The target was the chromosome partition protein Smc from Halalkalicoccus, possibly just one domain of it. Smc proteins help organize chromosomes.

Target sequence: MTATADATDRSTVEALAQTVEELQETVNEQAERIEQQAEKIERLETEVEVQASNIGGCHSRVSDLTERVDDLEDNQSQPDPTGTTAGDGGGTDAQNDQTPLERICGLPEHIVDRELTANQKRARFIAKDVRDYAEKVPAGLFMDSQTITKVIAAAESKKPHTQTVARVMDFLDDLGKDDIKVKKRQGKKFVVVDPEAAKRYHSRCDRGNDETPGERVIGTV

The site was a mixed surface of helices, strands and loops, approached by a 64-residue, three-helix minibinder.

Starting binder: QRYASPEDALDAFADRYFRYQDQTLSPAQRRYYYGDVREPPPDIQRDLEEFMRNREESRRRWGY

Here is the predicted structure of the unmutated complex.
């Protein structure tokens, strides 16, 4: 019994070890495919940035031409009883004070699932409950890359790549505008979030969920 | 204790925070957070499990 059971157990262990090695190879191949897709996305992002720069230039030229046309029309006649000061603020209407991060936190879940990249979803997830994850310090809510790694690992049940954490921190900084600062000390990055903004991130999520039917309580998932 | 600006105070806190982290992380924890080890050490495993329990009622699915 014992000797025969030991020999069978070793054979089973060796078969399991071979299976694990084969799974590791498959995972490595999938990781390579993901890396190739990420490179393609980076190329497309660069193209979008170039196109955005070109659009910005066109916008400036259109604005200049519009002003010249308005000047020419005023020289032909002066029928306008409204003051000329009204023309300066074209586009300064009721711009909401929301940062892009606040807007993303308020999106309904079906739009989140359809429209956001994985890293935008991660940034949204972290921002909505940052008061739970961050260290409270006089400067605000402090998080480092270790904390962000822990949050993503817990939420997704697997450790994120270092590039993912860095991109999420950059997204928080970019989308949070003045409410979020990213700094580096001793070679390590950290994020500081304004506590009042953190309250708004959470409240926006609740409001967005109220508008979405069927996603309010996720008992089915 | 007295700092020239709020930014100086934040930088001083960050320096203390990272110095403490460098002094308290075990080699296994360091390999997990800063290396390529995927399995959390037992103490980190407990922290992650506690984190998951505290978040159950607030669960929101990430797409990935």
């Amino acid at each position: 019994m014992t000797a025969t059971a030991d020999a069978t157990d070793r054979s089973t262990v060796e078969a399991l070890a071979q299976t694990v090695e084969e799974l590791q190879e498959t995972v490595n191949e999938q990781a390579e495919r993901i890396e190739q897709q990420a490179e393609k996305i980076e190329r497309l992002e660069t193209e979008v940035e170039v196109q955005a720069s070109n659009i910005g230039g066109c916008h400036s030229r259109v604005s200049d031409l519009t002003e010249r046309v308005d000047d020419l029309e005023d020289n032909q006649s002066q029928p306008d009883p409204t003051g000329t000061t009204a023309g300066d603020g074209g586009g300064t209407d009721a711009q909401n004070d929301q940062t892009p991060l606040e807007r993303i936190c308020g999106l309904p879940e079906h739009i989140v699932d359809r429209e956001l990249t994985a890293n935008q979803k991660r940034a949204r997830f972290i921002a909505k409950d940052v008061r739970d994850y961050a260290e409270k310090v006089p400067a605000g809510l402090f998080m480092d890359s270790q904390t962000i790694t822990k949050v993503i690992a817990a939420a997704e049940s697997k450790k994120p790549h270092t590039q993912t954490v860095a991109r999420v921190m950059d997204f928080l900084d970019d989308l949070g505008k003045d409410d979020i600062k990213v700094k580096k000390r001793q070679g390590k990055k950290f994020v500081v979030v304004d506590p009042e903004a953190a309250k708004r991130y959470h409240s926006r999520c609740d409001r967005g969920n109220d508008e979405t039917p069927g996603e309010r309580v996720i008992g089915t998932v | 204790q007295r700092y020239a600006s709020p930014e100086d105070a934040l930088d001083a806190f960050a320096d203390r925070y990272f110095r403490y982290q460098d002094q308290t992380l075990s080699p296994a924890q360091r390999r997990y957070y800063y290396g390529d080890v995927r399995e959390p050490p037992p103490d980190i495993q407990r922290d992650l499990e506690e984190f998951m329990r505290n978040r159950e009622e607030s669960r929101r699915r990430w797409g990935y």

Binder helix 1 lay across target Phe142 and Phe190, pairing its acids with nearby Lys183, Arg185 and Lys188. Helix 2 met target Gln146 and Thr149, and helix 3 sat by Lys150 and Ala154. All structures and outcomes here were computed, and no affinity was measured.

## Trial 1

With Y17R, R38G and F51D, the design was predicted to bind more tightly and became the incumbent. In helix 1, Arg17 kept the tyrosine's contact with target Phe142 and formed salt bridges to Glu135 and Asp144. Loop position 38 had no steady contact before or after. The pose shifted: Phe51 had rested against target Tyr133, Val151 and Ala154, whereas Asp51 paired with Arg167, hydrogen-bonded to Thr117 and Asn119, and touched Phe171. The three substitutions shared the credit.

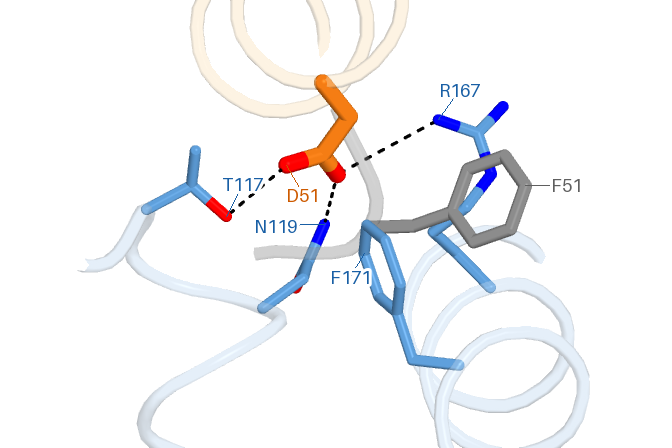
F51D by target Thr117, Asn119, Arg167 and Phe171, with the old side chain gray, the new one orange and target residues blue. Only one of the repeated predictions is pictured each time, with dashes for its possible hydrogen bonds; the text follows the consensus of the predictions, so the two can differ.

## Trial 2

D11T, R17N and F18K made a far poorer predicted binder, with no reliable placement on the target. Together they removed helix 1's salt bridges to target Lys183, Arg185, Glu135 and Asp144, plus the ring against Phe190. Lys18 may also have been repelled by the basic target residues nearby.

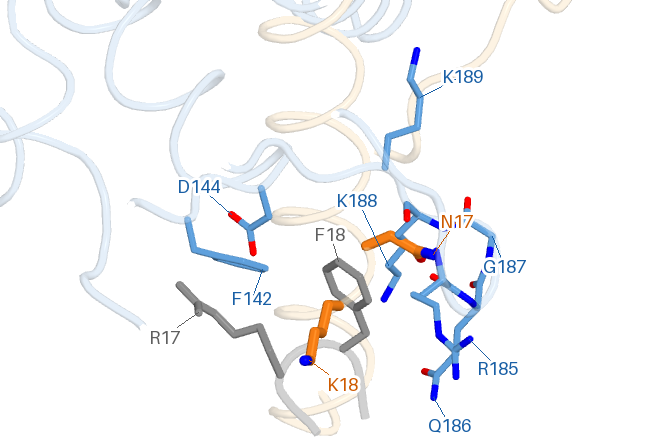
F18K and R17N overlaid on the earlier pose, near target Phe142, Asp144, Arg185 and Lys188.

## Trial 3

Reverting one position with D51F weakened predicted binding. The pose moved again, and Phe51 touched only target Val151, giving up the bonds to Thr117, Asn119 and Arg167. This isolated the aspartate's benefit, probably because a small carboxylate suits that polar pocket.

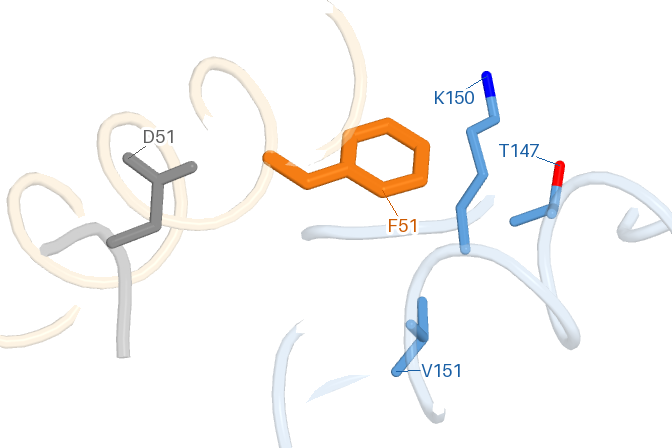
D51F near target Thr147, Lys150 and Val151.

## Trial 4

M52D gave a better predicted binder and was carried forward. Met52 in helix 3 had only grazed target Arg167, while Asp52 formed a salt bridge to it. A second acid beside that arginine plausibly explained the gain, though binder Pro40 also reached target Gln163.

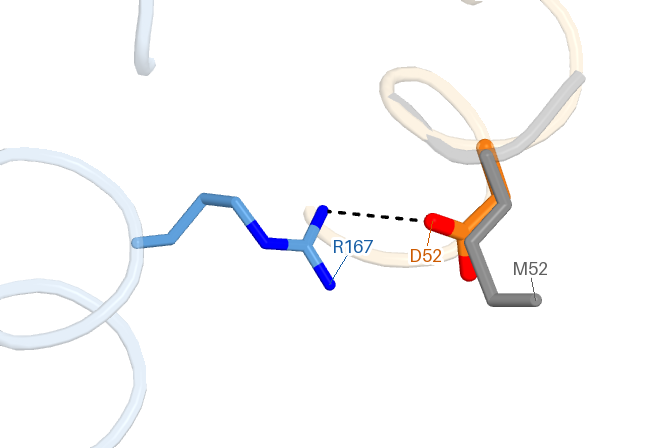
M52D beside target Arg167.

## Trial 5

The combination of Y33L, E50K and S58Q was predicted to bind more weakly than the incumbent. In helix 2, Leu33 retained target Gln146 and Thr149 but lost the tyrosine's reach to Thr46 and Lys150 and its hydrogen bond to Glu49. Lys50 still touched target Thr117, and Gln58 traded serine's hydrogen bond with Gln120 for one to the Glu115 backbone. Losing the broad ring was one possible cause.

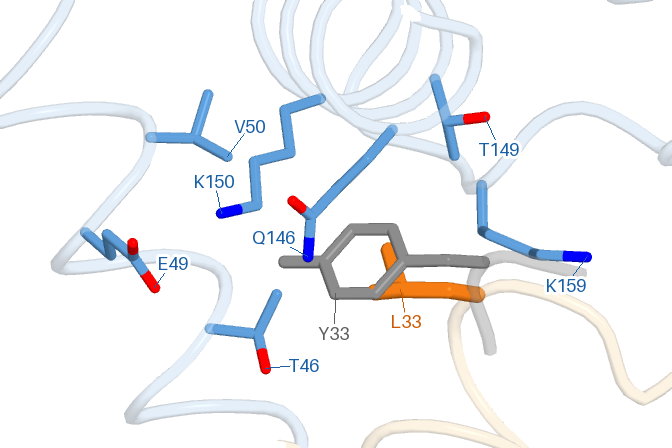
Y33L among target Thr46, Glu49, Gln146, Thr149 and Lys150.

## Trial 6

After L48Q, N54Y and G63E, predicted binding was much weaker. Gln48 kept leucine's contacts with target Arg167 and hydrogen-bonded to Gln163. Tyr54 stayed against target Thr117 and reached Gln120, which lost its bond to binder Ser58. Glu63 lacked even glycine's faint contacts near the binder's tail. These modest changes did not explain so large a drop.

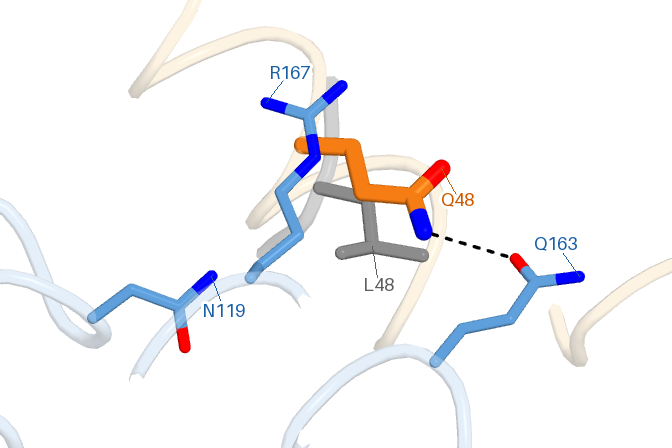
L48Q near target Asn119, Gln163 and Arg167.

## Trial 7

Y34E, I44E and D52R left predicted binding essentially unchanged, so the incumbent stayed. Glu34 replaced ring contacts at target Ser145 and Lys188 with a salt bridge to Lys188. Where Ile44 had touched target His161, Glu44 hydrogen-bonded to its backbone and to Thr164. Arg52 forfeited the Arg167 salt bridge, so gains and losses may have cancelled.

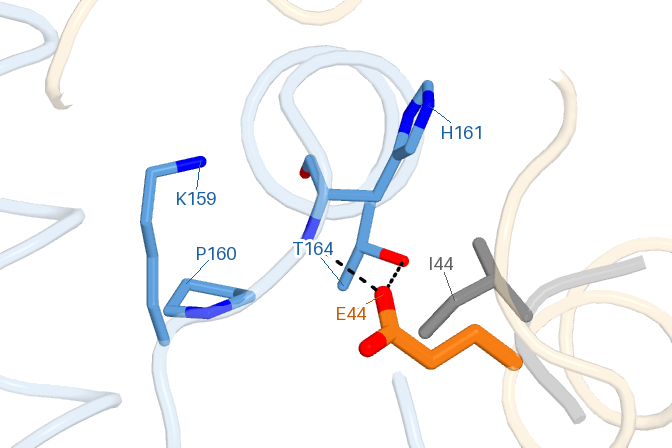
I44E by target Pro160, His161 and Thr164.

## Trial 8

A much poorer predicted binder came from D36E, P40D and D52T. Asp36 had paired with target Lys159 and contacted His161 and Thr162, but Glu36 held none of them. Asp40 gave up proline's fit against target His161 and only brushed Gln163, while Thr52 lost Arg167. The binder's loop and helix 3 had apparently loosened together.

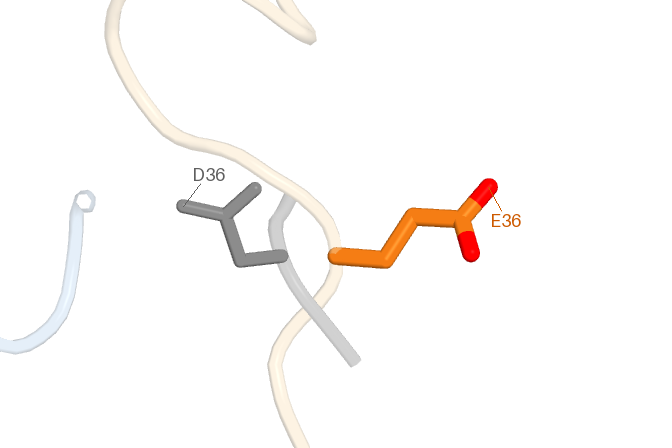
D36E, with no target residue close enough to be drawn.

## Trial 9

The design carrying F18N, Y33R and R61L was predicted to bind more weakly. Asn18 hydrogen-bonded to the target's Arg185 backbone but no longer covered Phe190. Arg33 bonded to target Gln146, yet made fewer contacts than tyrosine and put positive charge near Lys150. Leu61 exchanged a salt bridge with target Glu115 for contact with Val50. Any of these could have contributed.

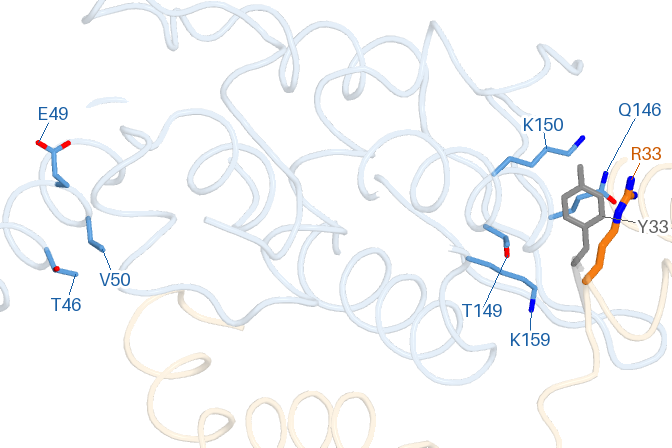
Y33R near target Gln146, Thr149 and Lys150.

## Trial 10

D36P, V37N and I44D produced a better predicted binder, which became the incumbent. Pro36 dropped aspartate's contacts, but Asn37, replacing an unengaged valine, hydrogen-bonded to target His161 and Thr162. Asp44 added bonds to the His161 backbone and Thr164 that isoleucine's side chain could not make, and binder Gly38 also bonded to His161. The grip on this target loop seemed to have been rebuilt from neighboring positions.

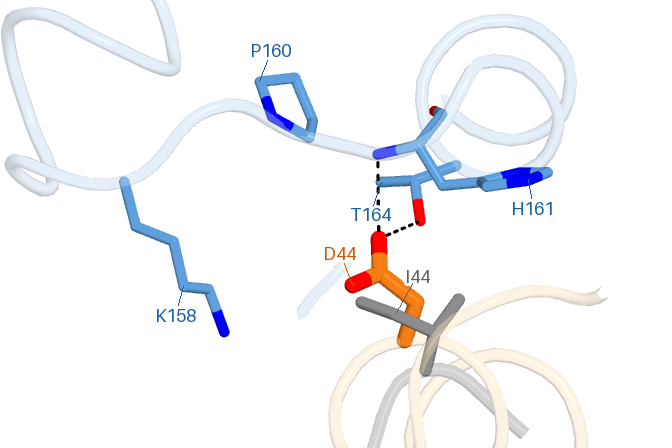
I44D near target Lys158, Pro160, His161 and Thr164.

## Trial 11

With E50T, D51N and Y64H, predicted binding became far weaker. Thr50 lost target Thr117, and His64 lost the terminal tyrosine's contacts with Asp174 and Leu175. Asn51, similar in shape to aspartate but neutral, only skimmed target Arg167 and Phe171. The pose shifted and binder Asn37 released target His161. A need for charge at 51 would fit trial 3, though it was not isolated here.

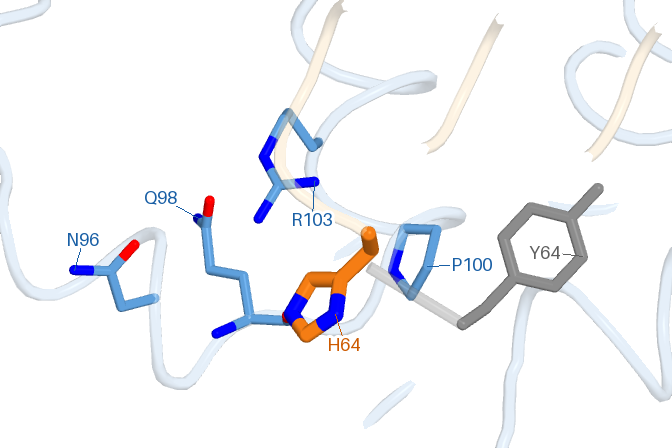
Y64H near target Asn96, Gln98, Pro100 and Arg103.

## Trial 12

F18S, Y34W and E50A made no clear difference to predicted binding and were not kept. Ser18 left target Phe190 but hydrogen-bonded to Gln186 and Lys188. Trp34 preserved tyrosine's contacts and added target Gln146, while Ala50 scarcely reached Thr117. The ring at 18 was dispensable here, perhaps through compensation.

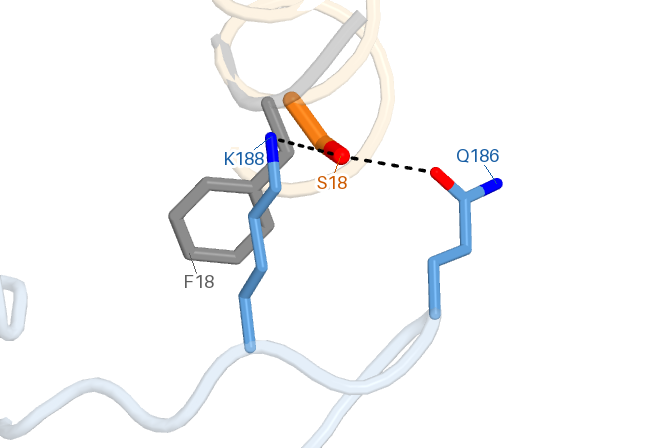
F18S beside target Gln186 and Lys188.

## Trial 13

F18Y was neither a better nor a poorer predicted binder, and the incumbent stood. Tyr18 kept the ring's contacts with target Asp144, Arg185, Lys188 and Phe190 and added a hydrogen bond to the Lys189 backbone. That bond may only have repaid the cost of stripping water from the hydroxyl.

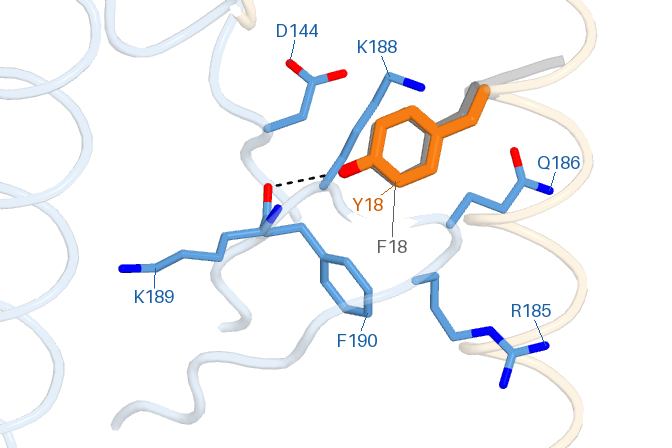
F18Y among target Asp144, Arg185, Lys188, Lys189 and Phe190.

## Trial 14

Predicted binding held level with D44M, which was not adopted. Met44 gave up the hydrogen bonds to target His161 and Thr164 and lay along Lys158, Pro160 and His161 instead. Nonpolar contact evidently could stand in, so Asp44's bonds alone were unlikely to explain trial 10.

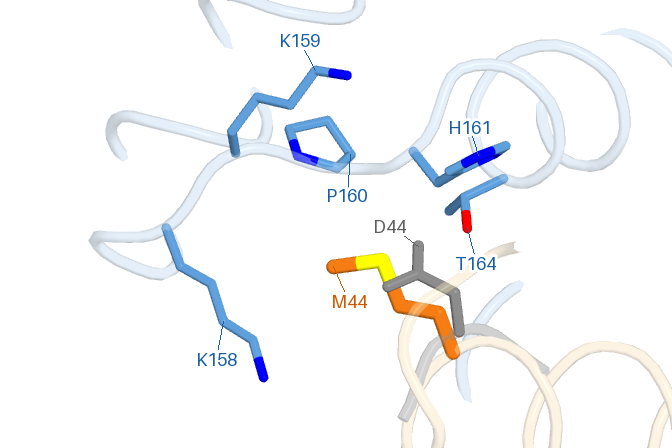
D44M against target Lys158, Pro160 and His161.

## Trial 15

D11F was predicted to bind about as tightly as the incumbent and did not replace it. Phe11 lost the salt bridges to target Lys183 and Arg185 but rested against both residues and Phe190. Their long side chains offer hydrocarbon surface as well as charge, which probably made the exchange even.

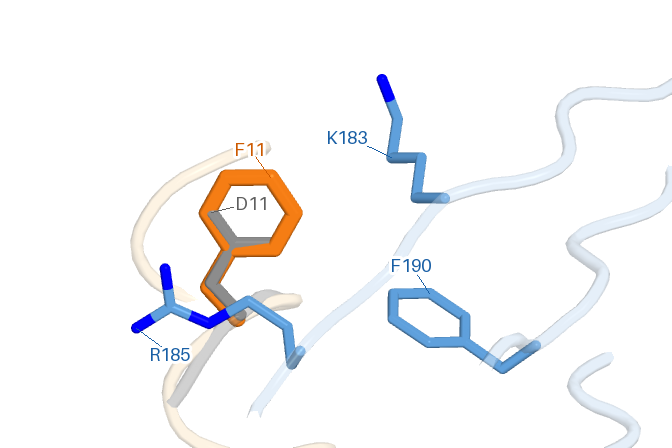
D11F against target Lys183, Arg185 and Phe190.

## What the predictions favor

The overall best was the trial 10 design, carrying Y17R, D36P, V37N, R38G, I44D, F51D and M52D. It had a confidently modelled interface and was a far better predicted binder than the start.

Final binder: QRYASPEDALDAFADRRFRYQDQTLSPAQRRYYYGPNGEPPPDDQRDLEEDDRNREESRRRWGY

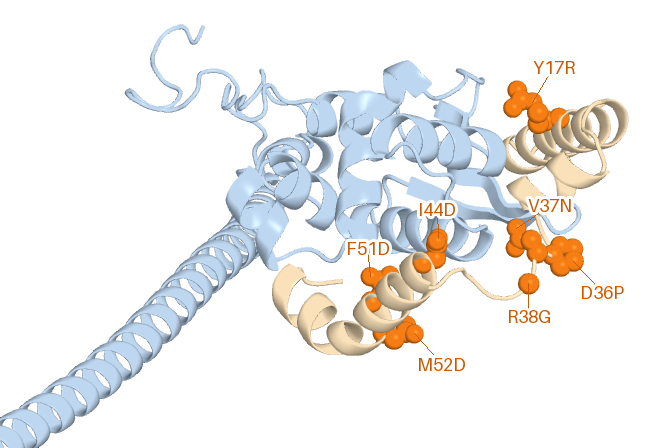
The final complex, with the target pale blue, the binder pale orange and side chains that differ from the start as orange spheres.

The predictions most clearly favored acids facing target Arg167: binder Asp51, which also bonded to Thr117 and Asn119, and Asp52, whose loss was tolerated in one combination. In helix 1, the favored design set Leu10, Phe13 and Ala14 against the target's hydrophobic patch around Phe142, with Arg17 bridging Glu135 and Asp144. It held the target's His161 loop through polar Asn37 and the Gly38 backbone. Binder Trp62 and Tyr64 covered target Ile104, Leu107 and Leu175, though neither was tested alone.

There was latitude at binder position 11 (aspartate or phenylalanine), 18 (either ring tried, or serine in combination) and 44 (aspartate or methionine). The predictions argued against phenylalanine at 51 and, less directly, against neutralizing that position, replacing Tyr33 with leucine or arginine, or stripping several helix 1 contacts at once.